User: I have a nanobody designed against a response regulator receiver domain-containing protein from Rhizobiaceae. How does it sit on its target?

Target: MNNFRQKTVLVVEDEALIRFAVMDALEDAGYAVIEASSVLEAIGQLGQHEEIDLLITDVDMPGVLNGIDLARMVAECAPRISIIVSSARSVKEDLPASVYFLPKPCSAAGLLSTVGTMLKARGHADGEIRRQRA

Starting design: QLQLQESGPGLVKPSETLSLTCTVSGGPVVTTGSYNGWIRQPPGKGLEWIGHIDYFGKTFYEPSLENRVTISVDTSKNQFSLKLSSVTAADTAVYYCARLDSETGTHHRGQGTLVTVSS

Modelled complex:
């Protein structure tokens, strides 16, 4: 088992079946997972959990705020957190440059590959050595 | 391409068992990476997850419903089913069957069927 440092992922998704499947894939890959079913719940989790390394959020969720709003707030207030926004709608133009857009549908393998790549790229930006390609 | 259709009685008496079936067309009910499940929407409320069954046959249920719910698959009829025992008026809702194919990330939902629990 390769476990240099366990990373924590916050998954924000209002549909329980989708949220469960994403959490299951991430946990099987060795990540710690925190869940939220709304933007407001996600904000609460971010306030309670300093260990969150990566946010995955859907765009369209019930409530006043959507996943683009969440991504913008996190990008500004907690720039150390890597951000993936996943949507069937093309919303890349509405996102800060630091936020990765992952189009739906996306396989579990595709999601895991993206998460892994983003977390390694963050480590390189912090001066950890593996960088010549990133 | 793959489609889901709910069927079953729209009216159930209190204390009886609610029984619904989801017929899958356009592909097998069980495939590698498939999750088949049930959600509901009570009047004036949001969607509530009931449970699901994975492609190994393992079931996962909402904890508050766990002692009343059974989800099963019948591959010979290409269907999966919900049984919810000991119903009360609080179980009145629109019930949807749903499916996620984790290998592609695609999801499907039926059109929904209203089940009313009433004397």
């Amino acid at each position: 088992m390769n476990n240099f440092r366990q990373k924590t992922v916050l998954v924000v998704e209002d549909e329980a079946l989708i949220r469960f499947a994403v959490m299951d894939a991430l946990e099987d890959a060795g990540y710690a997972v925190i869940e939220a079913s709304s933007v407001l719940e996600a904000i609460g989790q971010l306030g309670q959990h300093e260990e969150i390394d990566l946010l995955i959020t859907d765009v369209d969720m019930p409530g006043v705020l959507n996943g683009i709003d969440l991504a913008r707030m996190v990008a500004e207030c907690a720039p150390r957190i890597s951000i993936i926004v996943s949507s069937a709608r093309s919303v890349k133009e509405d996102l800060p440059a630091s936020v990765y857009f992952l189009p739906k549908p996306c396989s579990a393998a595709g999601l895991l590959s993206t998460v892994g790549t983003m977390l390694k790229a963050r480590g390189h930006a912090d001066g950890e050595i593996r960088r010549q390609r990133a | 391409q793959l489609q889901l259709q709910e069927s079953g009685p729209g009216l159930v008496k209190p204390s009886e068992t609610l029984s619904l079936t989801c017929t899958v067309s356009g592909g097998p009910v069980v495939t590698t990476g498939s999750y088949n499940g049930w959600i509901r929407q009570p009047p004036g409320k949001g969607l509530e997850w009931i449970g699901h069954i994975d492609y190994f046959g393992k079931t996962f249920y909402e904890p508050s419903l766990e002692n009343r719910v059974t989800i099963s698959v019948d591959t010979s009829k290409n269907q999966f089913s919900l049984k919810l025992s000991s119903v009360t008026a609080a179980d009145t809702a629109v019930y949807y069957c749903a499916r996620l194919d984790s290998e592609t990330g695609t999801h499907h939902r039926g059109q929904g069927t209203l089940v009313t629990v009433s004397s």

Model: The structures and binding effects here all come from computation rather than measurement. Numbering runs sequentially along each chain, without an antibody scheme.

The nanobody lies against a target helix. Its Tyr35, Trp49, His52, Phe60, Leu100 and His107 cover a hydrophobic patch formed by target Ala16, Leu17, Ile18, Phe20 and Ala21. At the edges, binder Tyr35 hydrogen-bonds to target Asp24, and binder Arg109 pairs with target Glu15. CDR3 also reaches target Pro105 and Ala108.

User: What does S102Y do?

Model: Ser102, in CDR3, shares a backbone hydrogen bond with target Ala108. With tyrosine, computed binding goes down, so the starting design stays. No reliable pose emerges, though the ring may be too bulky for such a close approach.

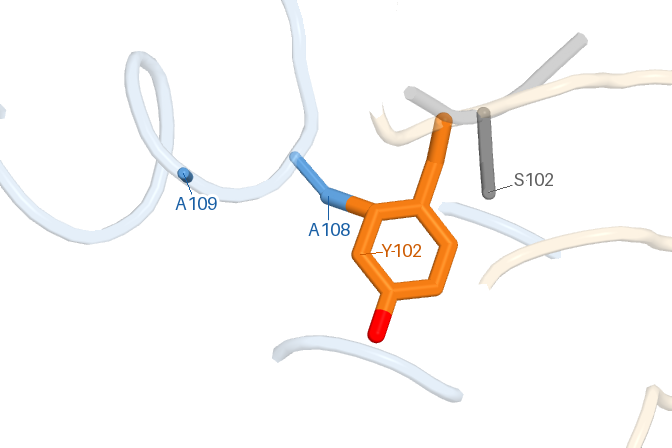
S102Y beside target Ala108 and Ala109, with the old side chain gray, the new one orange and target residues blue. Throughout, dashed lines are the polar contacts of just the one model drawn; the description keeps to bonds found in a majority of the models.

User: And F60R?

Model: Phe60, in CDR2, rests against target Phe20. Computed binding goes up sharply, making this the best design so far. Arg60 still lies on Phe20 and adds a salt bridge to target Asp24, which now also has binder Tyr35 against it and the like-charged binder Asp54 nearby. Arginine plausibly suits this border between hydrophobic and acidic surface.

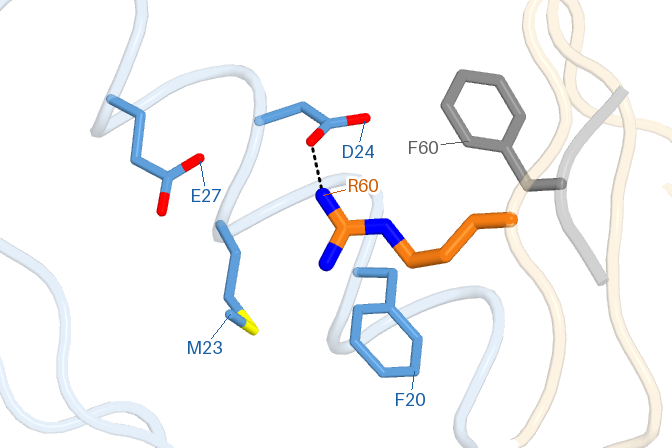
F60R with target Phe20, Met23, Asp24 and Glu27.

User: What about R60I at the same position?

Model: Arg60 touches target Phe20 and pairs with Asp24. Computed binding is essentially unchanged, and arginine stays. Ile60 keeps only the Phe20 contact, so the salt bridge appears dispensable, perhaps because a well-fitting aliphatic side chain compensates.

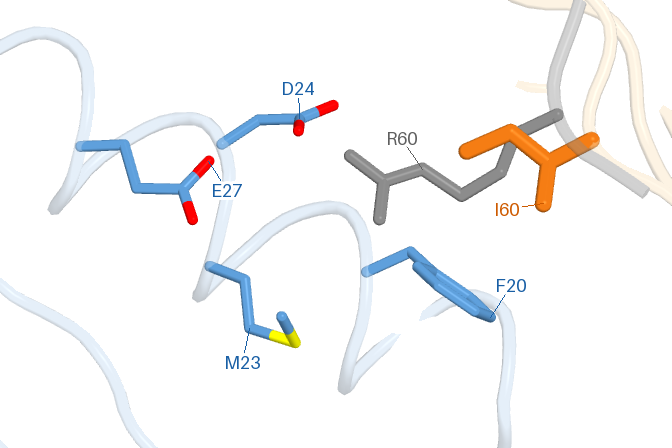
R60I with target Phe20, Met23, Asp24 and Glu27.

User: How does G105A fare?

Model: Gly105, in CDR3, grazes target Pro105, Cys106 and Ser107. The variant is inferior by the score and is dropped. Ala105 sits against target Pro105, but the backbone bond between binder Ser102 and target Ala108 disappears, suggesting that the methyl group shifts CDR3.

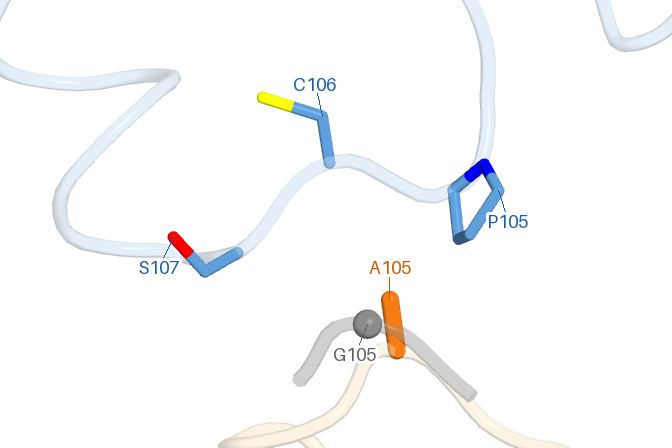
G105A beside target Pro105, Cys106 and Ser107.

User: What happens with H52F/R60M?

Model: In CDR2, His52 contacts target Leu17 and Phe20, while Arg60 engages target Phe20 and Asp24. Computed binding goes down steeply, and neither substitution is kept. There is no dependable pose to explain the loss, and either change could be responsible.

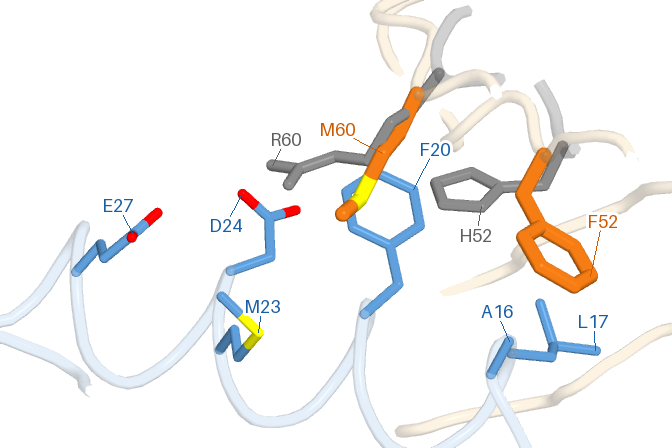
H52F/R60M with target Leu17, Phe20 and Asp24.

User: And L100A?

Model: Leu100, in CDR3, lies against target Leu17 and Ile18. Alanine is superior by the score and joins Arg60 in the best design so far. It touches the same two residues, and the salt bridge from binder Arg109 to target Glu15, seen at the start, returns. The smaller side chain may let the nanobody settle more comfortably on the helix.

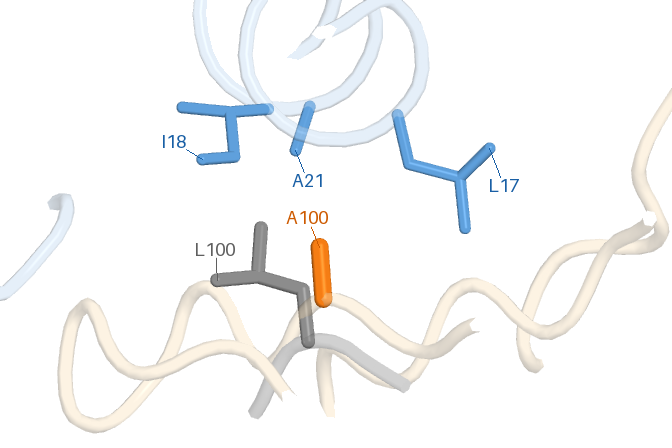
L100A with target Leu17, Ile18 and Ala21.

User: What does N36W change?

Model: Asn36, in CDR1, only brushes target Leu17. Computed binding goes down, so asparagine remains. Tryptophan makes no more of that contact, although binder Tyr35 now leans on Leu17. These contacts do not explain the decline.

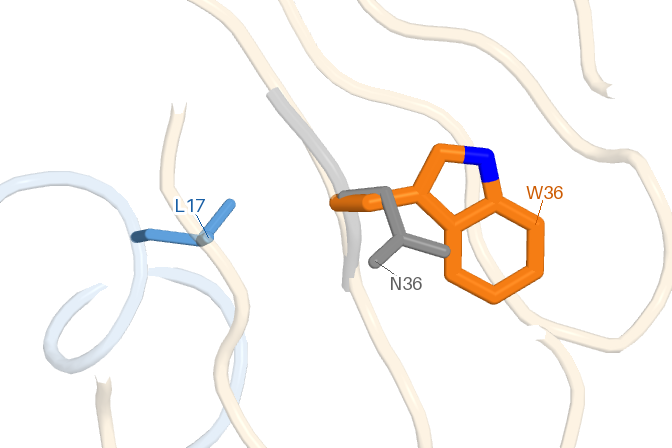
N36W near target Leu17.

User: How about S102V?

Model: Binder Ser102 meets target Ala108 through its backbone. Valine proves inferior by the score and is set aside. It preserves the hydrogen bond and even adds packing against Ala108. Taken with the tyrosine result, this suggests that the position prefers a small or polar side chain.

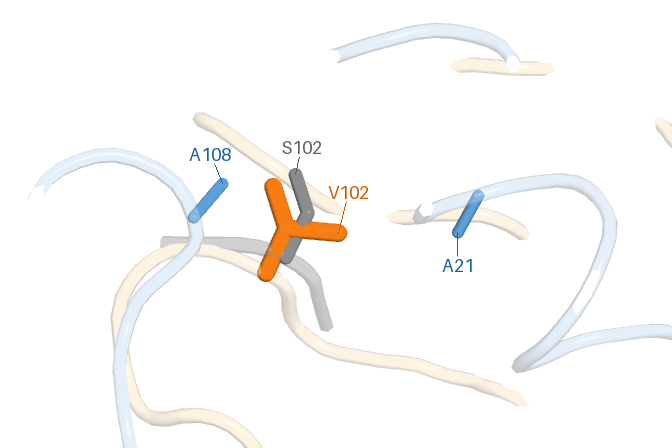
S102V with target Ala21 and Ala108.

User: What comes of R60Q?

Model: Binder Arg60 spans target Phe20 and Asp24. With glutamine, computed binding goes down, and arginine is retained. Gln60 keeps the Phe20 contact but forms no salt bridge, while binder Asp54 is no longer close to Asp24. Glutamine may fall short because it offers neither arginine's charge nor isoleucine's hydrophobicity.

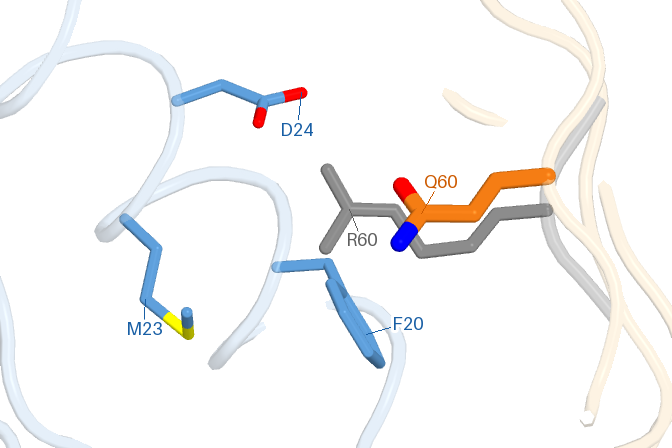
R60Q with target Phe20, Met23 and Asp24.

User: And R60D?

Model: This round replaces the same arginine, with its contacts to target Phe20 and Asp24. The result is far inferior by the score and is discarded. Asp60 hardly reaches Phe20 and loses the salt bridge. It is probably too short to pack well, and its negative charge faces an acidic surface.

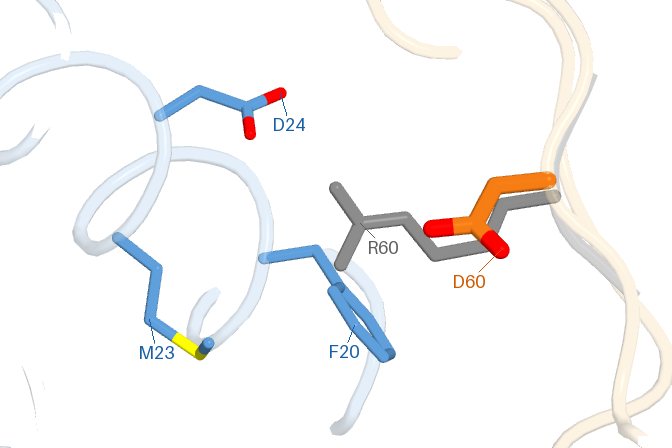
R60D with target Phe20, Met23 and Asp24.

User: What does R60Y/S102F do?

Model: Binder Arg60 holds target Phe20 and Asp24, and binder Ser102 bonds to the backbone of target Ala108. Computed binding goes down heavily, so both stay as they were. The variant cannot be placed reliably. Aromatic residues have fared poorly at both positions, but this round cannot separate their effects.

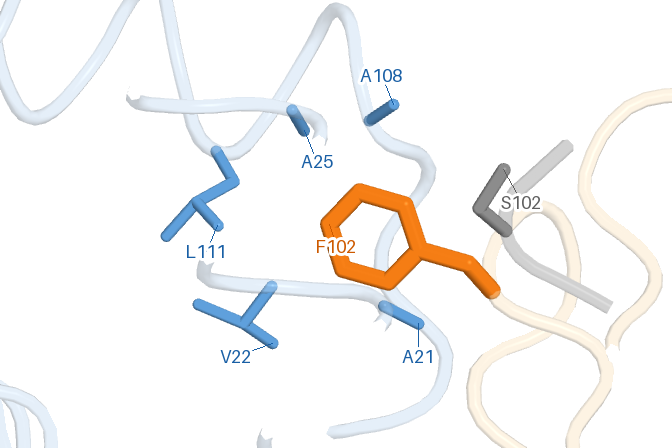
S102F with target Ala21, Val22, Ala108 and Leu111.

User: How does Y35I turn out?

Model: Tyr35, in CDR1, lies against target Ala21 and Asp24 and hydrogen-bonds to the latter. Isoleucine is much inferior by the score, and tyrosine stays. Ile35 touches target Leu17 and Ala21 but loses Asp24, which suggests that tyrosine's reach and hydroxyl group matter.

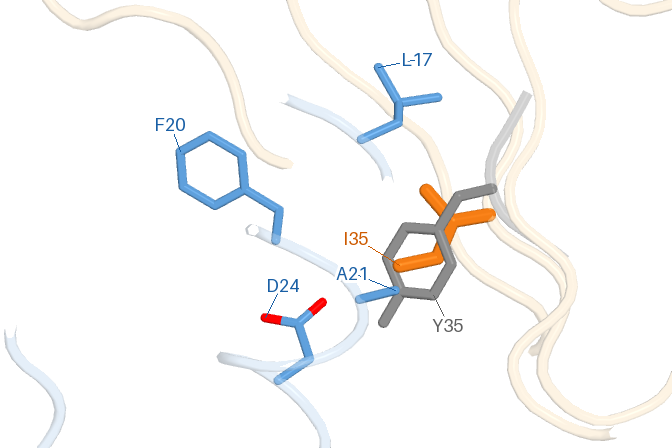
Y35I with target Leu17, Phe20, Ala21 and Asp24.

User: What about G105K?

Model: Binder Gly105 skims the target loop from Pro105 to Ser107. Computed binding goes down a long way, and lysine is rejected. No trustworthy pose results, but one possibility is that the charge lands among nonpolar residues without a partner.

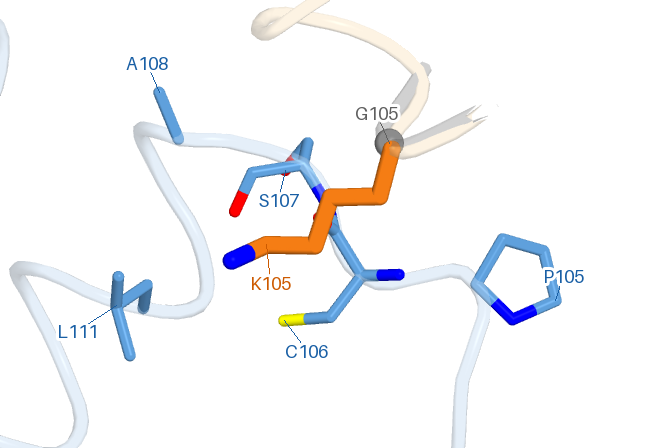
G105K laid onto the earlier design's pose, with target Pro105, Cys106, Ser107, Ala108 and Leu111.

User: And A98F?

Model: Ala98, at the base of CDR3, has only glancing contact with target Leu17. By the score, phenylalanine is far inferior, so alanine remains. The placement of the variant is uncertain; the ring might crowd the interface or the nanobody's own residues.

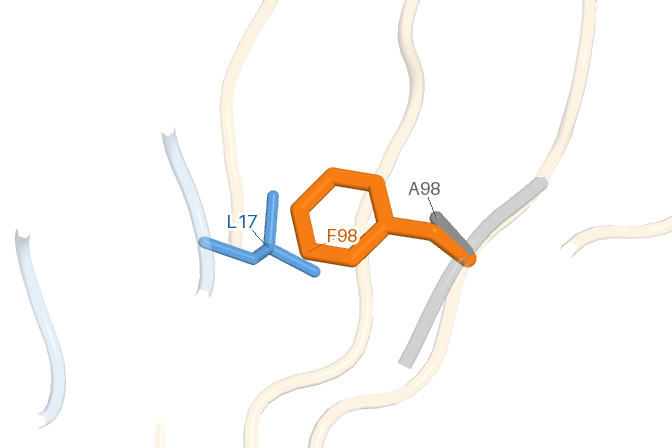
A98F laid onto the earlier design's pose, near target Leu17.

User: What happens with F56R/G105L?

Model: Phe56, in CDR2, has no consistent target contact, and binder Gly105 lightly touches target Pro105, Cys106 and Ser107. Computed binding goes up, and both substitutions enter the best design so far.

Arg56 forms salt bridges with target Asp24 and Asp28, and binder Arg60 gains one with target Glu27. Leu105 nestles against target Ile18, Val22, Cys106, Ser107 and Ala108, with a backbone hydrogen bond to Cys106. Arginine seems to complement the acidic stretch, while leucine may fill a nonpolar site that alanine cannot span and lysine suits poorly. Neither is tested alone, so the gain belongs to the pair.

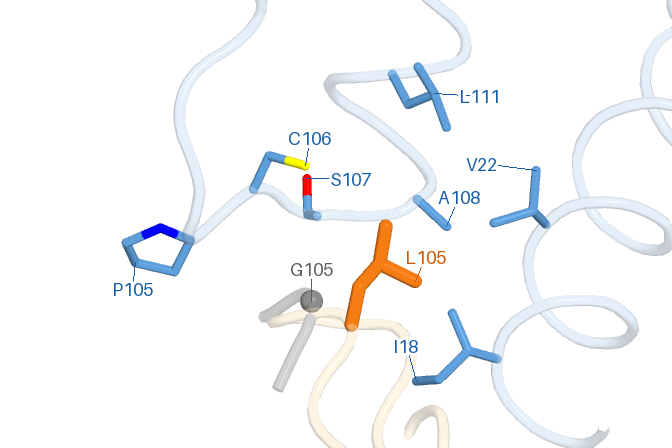
G105L with target Ile18, Val22, Cys106, Ser107 and Ala108.

User: How does G37I/R60W fare?

Model: Gly37, in CDR1, just reaches target Leu17, and binder Arg60 now engages target Phe20, Asp24 and Glu27. The pair is far inferior by the score and is not carried forward. With no reliable pose, crowding at either position and the loss of charge are only possible causes.

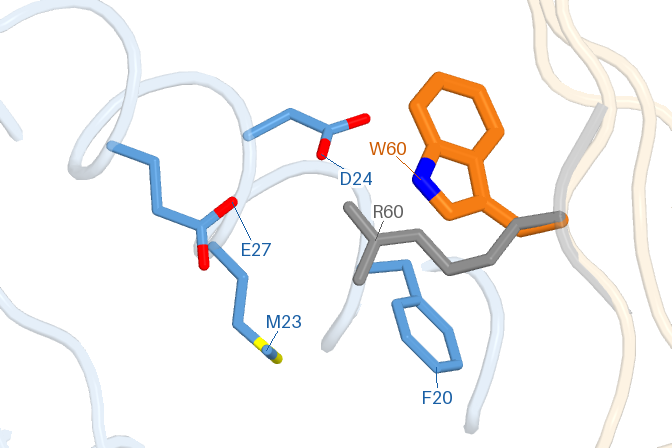
R60W laid onto the earlier design's pose, with target Phe20, Met23, Asp24 and Glu27.

User: And L105N/H107K?

Model: Binder Leu105 sits among target Ile18, Val22 and Cys106 to Ala108, while binder His107 rests on target Glu15 and Ile18. Computed binding goes down greatly, and neither change is kept. Asn105 touches only target Lys104, losing the backbone bond, and Lys107 forms a salt bridge with Glu15 but leaves Ile18. The lost packing probably outweighs the new charge pair, though each substitution's share is unknown.

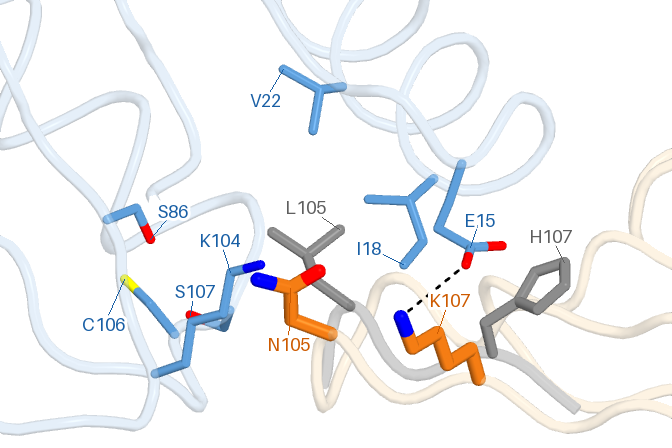
L105N/H107K with target Glu15, Ile18, Val22, Lys104 and Cys106.

User: Which design is best overall, and what does this target want from a binder?

Model: The best carries F56R/F60R/L100A/G105L. It is far superior to the start by the score, and its interface is predicted with confidence.

Final design: QLQLQESGPGLVKPSETLSLTCTVSGGPVVTTGSYNGWIRQPPGKGLEWIGHIDYRGKTRYEPSLENRVTISVDTSKNQFSLKLSSVTAADTAVYYCARADSETLTHHRGQGTLVTVSS

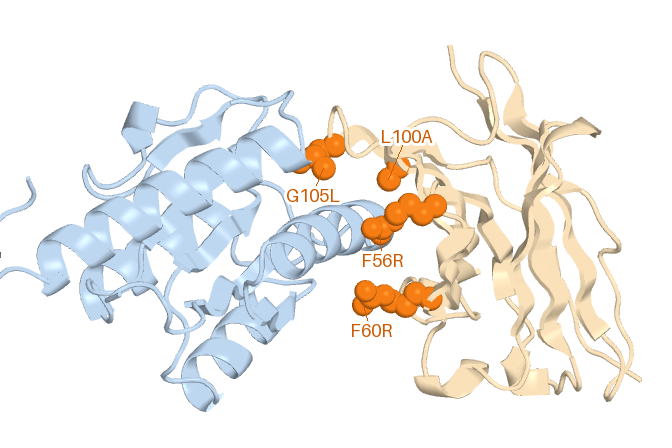
The final complex, with the target pale blue, the binder pale orange and side chains that differ from the start as orange spheres.

The predictions favor covering the target's hydrophobic patch, from Ala16 to Ala21, with binder Tyr35, Trp49, His52, His107 and a small Ala100. Toward target Asp24, Glu27 and Asp28, they favor the Tyr35 hydrogen bond and arginines at binder positions 56 and 60, although isoleucine at 60 does about as well where it is tried. In CDR3, they favor Ser102 and Leu105, which bond to the backbone of target Ala108 and Cys106, with the leucine also reaching target Ile18 and Val22. Arg56 and Leu105 are supported only as a pair.

In the binder, the predictions argue against aspartate, glutamine or phenylalanine at 60, isoleucine at 35, large rings at 36 and 98, valine or tyrosine at 102, and alanine or lysine at 105. An added contact is not enough by itself, since several variants gain one while computed binding goes down.